# A nanobody against a gluconate 2-dehydrogenase subunit 3 family protein

A phenylalanine sits in a loop just beyond a helical stretch of the target, a gluconate 2-dehydrogenase subunit 3 family protein from Pseudomonadota. Such a ring offers a broad, nonpolar face to whatever lies beside it.

Target sequence: MSNEPLTALECSVLDRLADTLIPPARDAICASQAGVSGPLLVQAETYAPDLPGRLRAVVSEATGIEPAAALTALKLRDSAAYDAFCETIAAIYFLSPQVRATIGFAGREPKPARVEVSDLEDLLMPVLEAGFAPRAV

Starting nanobody (VHH): QVQLVESGGGLVQAGGSLRLSCVVSGSVSNIIFMGWYRQAPGKQRELVAAIIFFRGTYYVDSVKGRFTISKDNAKKTVYLQMNSLKPEDTADYFCNLRALSLGLEAVWGQGTQVTVSS

Predicted starting complex, target first:
């Protein structure tokens, strides 16, 4: 079914695509290390149950293809779908507490006990619920 | 090369307002984070406000209700409207962005000083 959890192979392809978009950097972990195909995807699905199907549509066309080439081809044939995929990956990525700590959300120390994860999730929810994400900032 | 240039800082009396601007120049695409940080003397840099990729905004508790972050995509500019300023808001304010086209490495501006007198 289109909204079944991604298979291990599909997660592997997704991670390779996502890591091409968000590679490791001095002050940022890559997308796969953040867990975009794992725990963060599960979390995102609670807000957007059709997310596995939307990601699978991109993943299936990229299977067996070098990730950068697959992303380039997607952008050329459907730039709106490419932007939505990038936006979706970024939205999932920013669910990570490790990623949020890296960018300096006031929570590297225990003071965000009153600033709950739900505050950040509220900021992300419209992107996840709308299906394809709003336009880039 | 992507560059960020801040402006709009200055000296202001407590209770006053300032609007900071951060102009983005150069080629950048898929910006997912735009933020304002501040650093007071002897303190670490802290995130003050951010726009996260979609319409979400973040504010540190000490500025909620007083500061507003916004953007103007046509001018490639991010703003921080600072109202009801307090002496404890005195700091260097830095603009920051992260974009997928840059591999999410932070790009920083040079900073603009805000001094709030009592």
């Amino acid at each position: 079914m289109s909204n079944e959890p991604l298979t291990a192979l599909e997660c592997s392809v997704l991670d390779r695509l996502a890591d091409t978009l968000i590679p490791p950097a001095r002050d940022a972990i890559c997308a796969s290390q953040a867990g975009v195909s794992g725990p963060l995807l599960v979390q995102a699905e609670t807000y957007a149950p059709d997310l596995p199907g939307r990601l699978r549509a991109v993943v299936s066309e990229a299977t067996g293809i070098e990730p950068a080439a697959a992303l380039t081809a997607l952008k050329l044939r459907d730039s709106a779908a490419y932007d939505a995929f990038c936006e979706t990956i970024a939205a999932i990525y920013f669910l990570s507490p490790q990623v949020r700590a890296t960018i300096g959300f006031a929570g590297r120390e225990p003071k965000p006990a009153r600033v709950e994860v739900s505050d950040l999730e509220d900021l992300l929810m419209p992107v996840l619920e709308a299906g394809f994400a709003p336009r880039a900032v | 090369q992507v560059q960020l240039v801040e402006s709009g800082g200055g000296l202001v009396q407590a209770g006053g307002s300032l609007r900071l601007s951060c102009v983005v120049s150069g080629s950048v695409s898929n910006i997912i984070f735009m933020g304002w940080y501040r650093q007071a003397p002897g303190k670490q840099r802290e995130l003050v406000a951010a726009i996260i990729f979609f319409r979400g905004t973040y504010y540190v508790d000490s500025v909620k209700g007083r500061f507003t972050i916004s953007k103007d995509n046509a001018k490639k500019t991010v703003y921080l409207q600072m109202n009801s300023l307090k002496p404890e808001d005195t700091a260097d304010y830095f603009c920051n962005l992260r974009a997928l086209s840059l591999g999410l490495e932070a790009v920083w501006g040079q900073g603009t000083q805000v001094t709030v007198s009592s």

That residue is the target's Phe105, with both chains numbered sequentially and no antibody scheme applied. All structures and binding changes described here were computed, and none was measured in the laboratory. Each variant was built on the parent sequence, meaning the best design at that point.

## CDR3 and the target's Ile22 loop

Against the target, the Leu104Val variant was predicted to perform far better than the starting nanobody, and it became the parent sequence. The starting design had no reliable binding mode, whereas this one docked with Val104 of CDR3 against the target's Ile22. The shorter, branched side chain may have fitted more easily beside that loop.

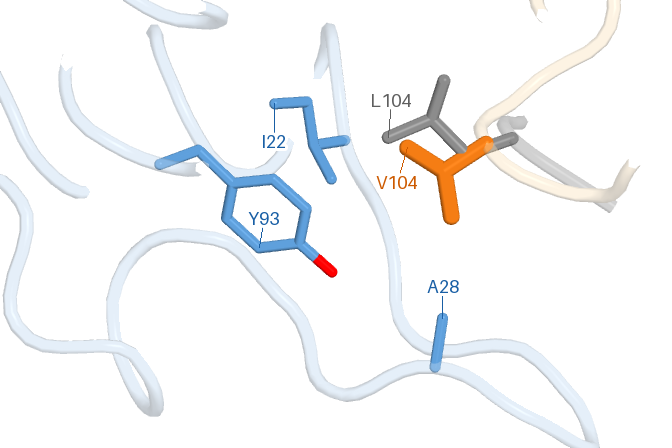
Leu104Val near target Ile22, Ala28 and Tyr93, with the old side chain gray, the new one orange and target residues blue. Only one of the repeated predictions is pictured each time, with dashes for its possible hydrogen bonds; the discussion ignores those that don't recur across predictions.

## CDR2 and its neighbors along the target's helices

Our model suggested that Phe33Tyr/Arg55Tyr/Arg98Val severely hindered recognition. In the parent sequence, Phe33 of CDR1 met target Phe105, Arg55 of CDR2 lay against target Val127, and Arg98 of CDR3 touched target Ile103. The variant could not be placed reliably, so the fault could not be traced to any one contact.

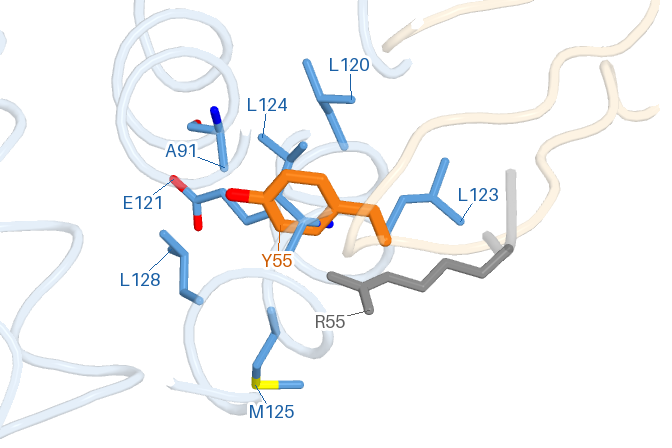
Arg55Tyr, with the variant laid onto the parent's pose, near target Ala91, Leu123 and Leu124.

Our model estimated that Phe54Tyr/Leu100Tyr/Glu105Asp greatly diminished binding. Beforehand, the binder's Phe54 grazed target Val137, Leu100 nestled against target Ile22 and Cys86, and Glu105 rested on target Ala25. Afterward, no dependable complex emerged. Tyrosine may have been too large or polar for the leucine's nonpolar niche, though the other swaps could also have contributed.

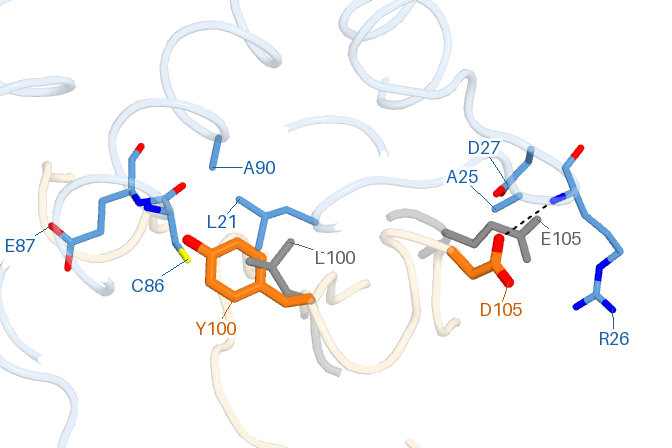
Leu100Tyr/Glu105Asp near target Leu21, Ala25, Asp27 and Cys86.

With Phe54Trp alone, the modelled association seemed to deteriorate. The tryptophan reached target Ala90, where phenylalanine had only brushed target Val137, but the nanobody shifted and its Phe53 left target Ala90, Ala91 and Leu124. The adjacent rings probably competed for the same helical surface.

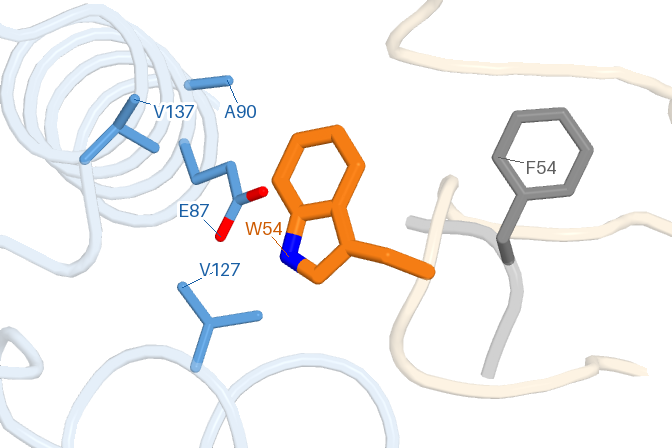
Phe54Trp near target Glu87, Ala90, Val127 and Val137.

The Arg55Ser variant was predicted to perform worse than the parent sequence. Serine exchanged the arginine's contact with target Val127 for hydrogen bonds to the backbone of target Leu123 and Leu124. The binder moved, however, and its Phe53 lost target Ala90 and Leu124. The new polar bonds apparently did not repay the lost packing.

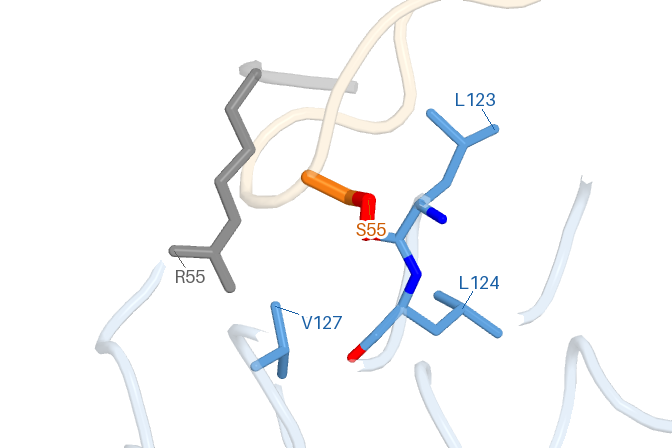
Arg55Ser, with the old binder laid onto the new pose, near target Leu123, Leu124 and Val127.

Our model suggested that Phe53Asn/Arg55Tyr/Leu100Tyr sharply impaired recognition. The binder's Phe53 had spanned target Glu87, Ala90, Ala91, Leu124 and Val127, a surface that a small amide would struggle to cover. Yet both tyrosines had also appeared in earlier losing variants, and without a credible docked structure the causes remained entangled.

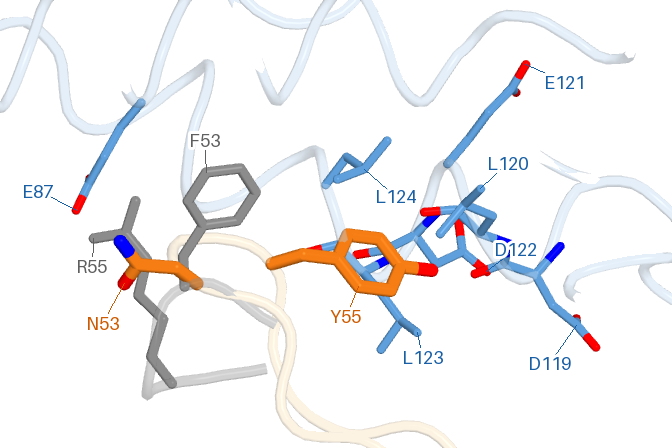
Phe53Asn/Arg55Tyr, with the variant laid onto the parent's pose, near target Glu87, Asp119 and Leu123.

Our model estimated that Phe53Pro/Phe54Trp left binding about the same, and the parent sequence was retained. In a shifted pose, Pro53 kept no steady contact, while Trp54 took over much of Phe53's former ground, covering target Glu87, Ala90, Ala91, Phe94 and Val127. The binder's Leu100 also gained target Leu21. Proline thus offset the predicted cost of Phe54Trp alone, consistent with there being room for only one large ring on this patch.

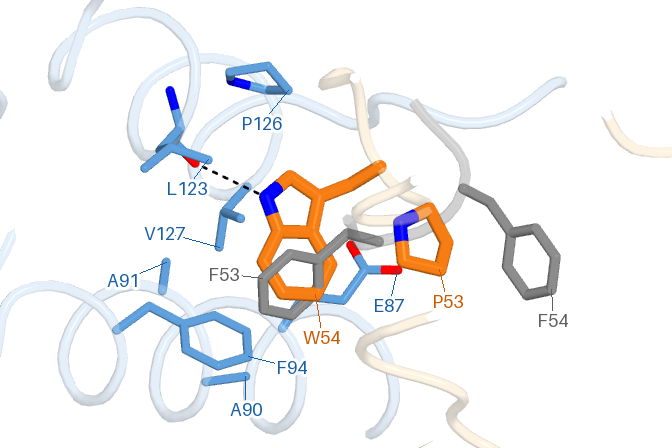
Phe53Pro/Phe54Trp, with the old binder laid onto the new pose, near target Glu87, Ala90, Ala91 and Phe94.

With Phe53Pro/Arg55Gly, the modelled association seemed to improve, and both swaps entered the parent sequence. Pro53 settled against target Glu87, Ala90, Ala91 and Phe94, while Gly55 gave up the arginine's hold on target Val127. As the binder repositioned, Phe54 gained target Glu87 and Thr88, Leu100 gained target Leu21, and Glu105 left target Ala25. A compact proline and a flexible glycine may together have let CDR2 lie closer along the helix.

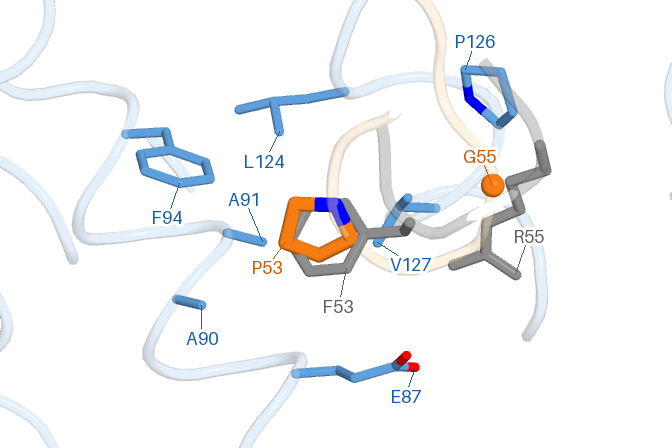
Phe53Pro/Arg55Gly near target Glu87, Ala90, Ala91, Phe94 and Val127.

## Around the target's Phe94 and Phe105

The Phe33Leu/Ile52Pro/Pro53Gly variant was predicted to perform far worse than the parent sequence. The binder's Phe33 had bridged target Phe94, Ile103 and Phe105, with Ile52 also against Phe105 and Pro53 on the helix. No convincing pose survived. Losing the aromatic ring or moving the backbone's proline constraint could each have been responsible.

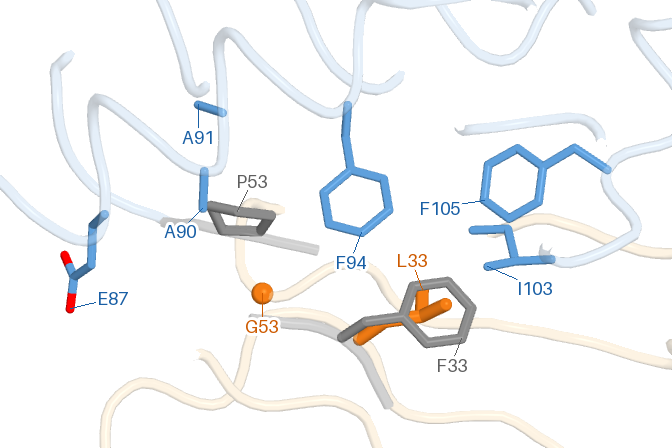
Phe33Leu/Pro53Gly near target Ala90, Phe94, Ile103 and Phe105.

Our model suggested that Ile32Val/Ile52Met enhanced recognition, and the pair was carried forward. Although the pose shifted, Val32 kept the isoleucine's contacts with target Ala90 and Phe94. Met52 retained target Phe105 and extended to target Leu123. That extra nonpolar reach may have helped, but neither swap was tested alone.

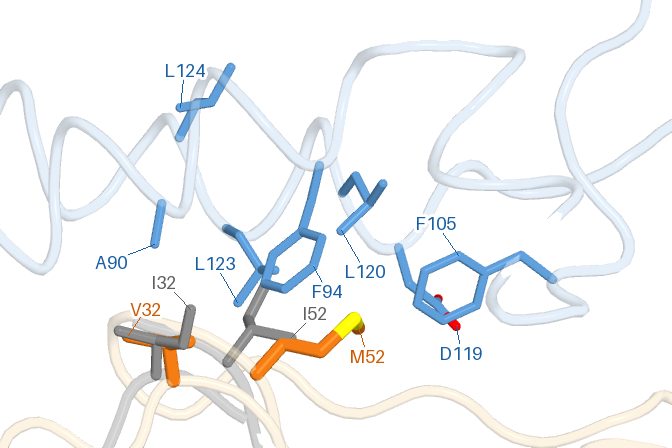
Ile32Val/Ile52Met near target Ala90, Phe94, Phe105 and Leu123.

Our model estimated that Pro53Asn/Val104Leu greatly weakened binding. Asn53 held none of the proline's helical contacts, while Leu104 kept target Ile22 and added target Tyr93. In the altered pose, the binder's Met52 moved from target Phe105 to Phe94, Asn30 left target Cys86, and Phe54 lost its backbone hydrogen bond to target Glu87. A new salt bridge between binder Lys64 and target Asp119 evidently did not compensate.

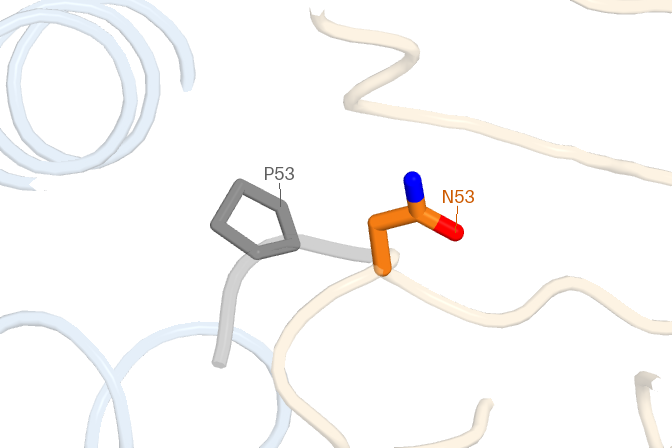
Pro53Asn, with the old binder laid onto the new pose and no target residue close enough to draw.

With Asn30Asp/Met52Ile/Tyr59Leu, the modelled association seemed to deteriorate steeply. The binder's Asn30 had hydrogen-bonded to target Asp83, whereas Asp30 set a negative charge beside it. Ile52 kept target Leu123 but lost Phe105, and position 59 made no lasting contact in either form. Elsewhere, binder Arg98 gained target Ile103, and binder Glu105 approached the like-charged target Asp27. Repulsion was a plausible cause, though not an isolated one.

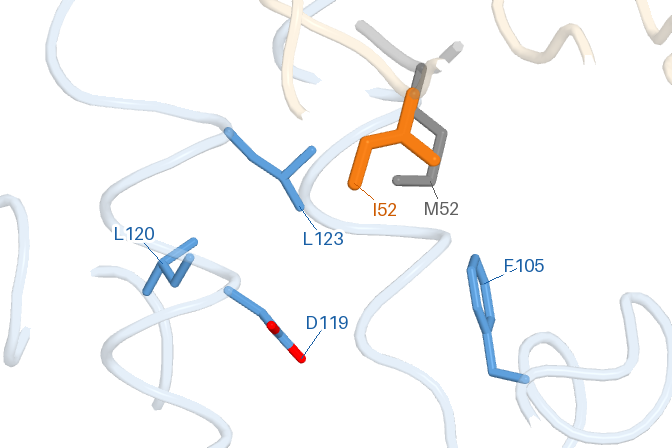
Met52Ile near target Phe105, Asp119, Leu120 and Leu123.

## The CDR2 and CDR3 flanks

The Gly55Trp/Gly103Trp variant was predicted to perform worse than the parent sequence. Both binder glycines had only skimmed the target. Trp55 now spread over target Tyr47, Ala91, Phe94, Leu95 and Pro110 through Pro112, with a hydrogen bond to the Ala91 backbone, while Trp103 met target Ile22, Tyr93 and Phe94. But the binder shifted, pulling Pro53 off target Ala90 and Ala91, and Met52 off target Leu123. The added bulk seemed to displace better-fitting contacts.

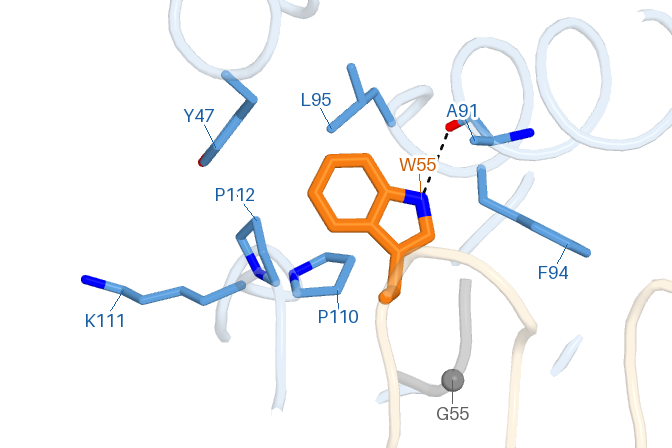
Gly55Trp, with the old binder laid onto the new pose, near target Tyr47, Ala91, Phe94 and Pro110.

Our model suggested that Met52Ile/Phe54Trp/Leu100Ile enhanced recognition, and this variant became the parent sequence. Ile52 kept target Phe105 but not Leu123. Trp54 preserved the backbone hydrogen bond to target Glu87 and the packing against Glu87, Thr88 and Ala91, while releasing Pro126 and Val127. Ile100 held target Leu21 and Cys86 but not Ile22, and the shifted pose brought binder Val104 onto target Phe94. These changes, mostly losses, did not readily explain the gain.

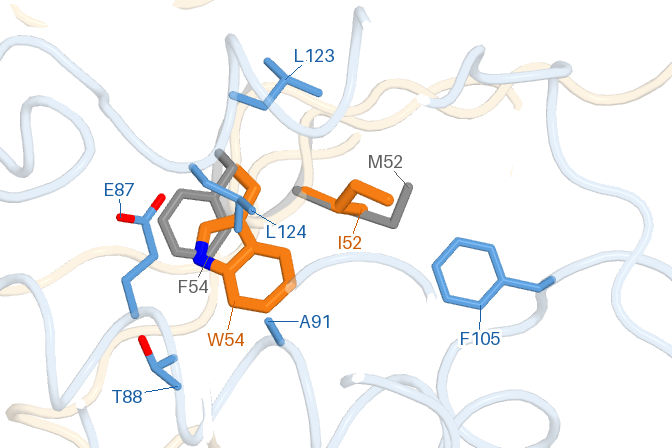
Met52Ile/Phe54Trp, with the old binder laid onto the new pose, near target Glu87, Thr88, Ala91 and Phe105.

Our model estimated that Ile31Phe/Ile100Tyr greatly diminished binding. Binder position 31 had no stable contact before or after. Tyr100 abandoned target Leu21 and Cys86 for Ile22 and Phe94. As the nanobody moved, its Val32 and Val104 lost target Phe94, and its Asn30 lost target Cys86. The tyrosine again appeared ill suited to an aliphatic side chain's niche.

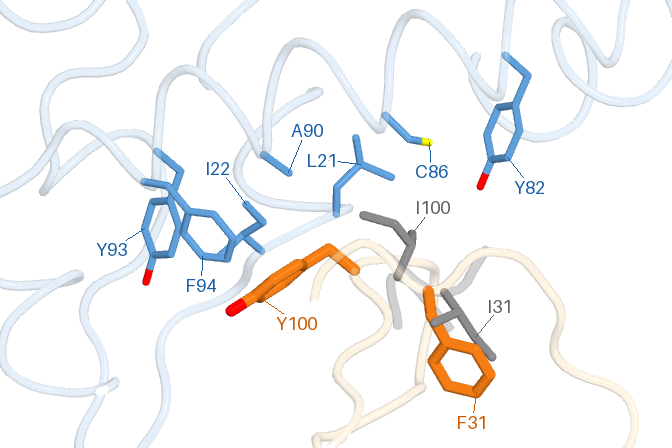
Ile31Phe/Ile100Tyr near target Leu21, Ile22, Cys86 and Phe94.

## The interface as a whole

The best design carried Ile32Val/Phe53Pro/Phe54Trp/Arg55Gly/Leu100Ile/Leu104Val, with position 52 back at isoleucine. It was predicted to bind far better than the starting nanobody, through a confidently modelled interface.

Final sequence: QVQLVESGGGLVQAGGSLRLSCVVSGSVSNIVFMGWYRQAPGKQRELVAAIIPWGGTYYVDSVKGRFTISKDNAKKTVYLQMNSLKPEDTADYFCNLRAISLGVEAVWGQGTQVTVSS

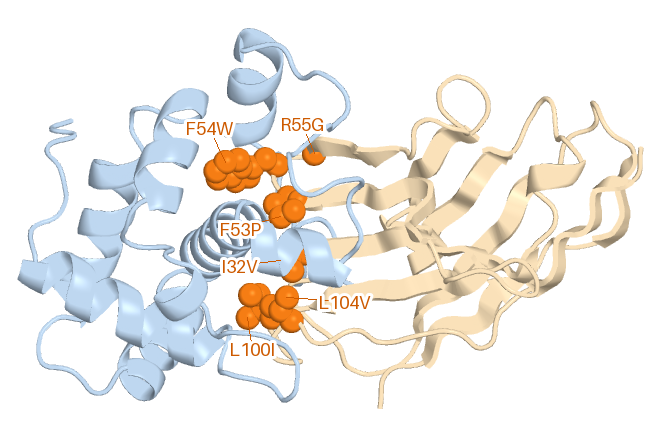
The final complex, with the target pale blue, the binder pale orange and side chains that differ from the start as orange spheres.

The predictions favored a largely nonpolar binding face. The binder's Phe33, Leu47, Ile52 and Tyr58 surrounded target Phe105, while its Tyr37 and Tyr58 hydrogen-bonded to the backbone of target Ile103 and Ala106, respectively. Target Phe94 was enclosed by binder Val32, Phe33, Pro53 and Val104.

Along the target's helix, the preferred binder had a neutral hydrogen-bonding residue at 30, proline at 53, an aromatic ring at 54 and glycine at 55, with Trp54 tolerated only beside Pro53. In CDR3, the predictions favored branched aliphatic side chains: leucine or isoleucine at 100, against target Leu21 and Cys86, and valine over leucine at 104, against target Ile22.

They disfavored serine at binder position 55 in the presence of Phe53. On the evidence of combined swaps alone, they also argued against tyrosine at 100, asparagine or glycine at 53, large rings at 55 and 103, and an acidic side chain facing target Asp83. New contacts tended not to help when they cost CDR2 its seat on the helix.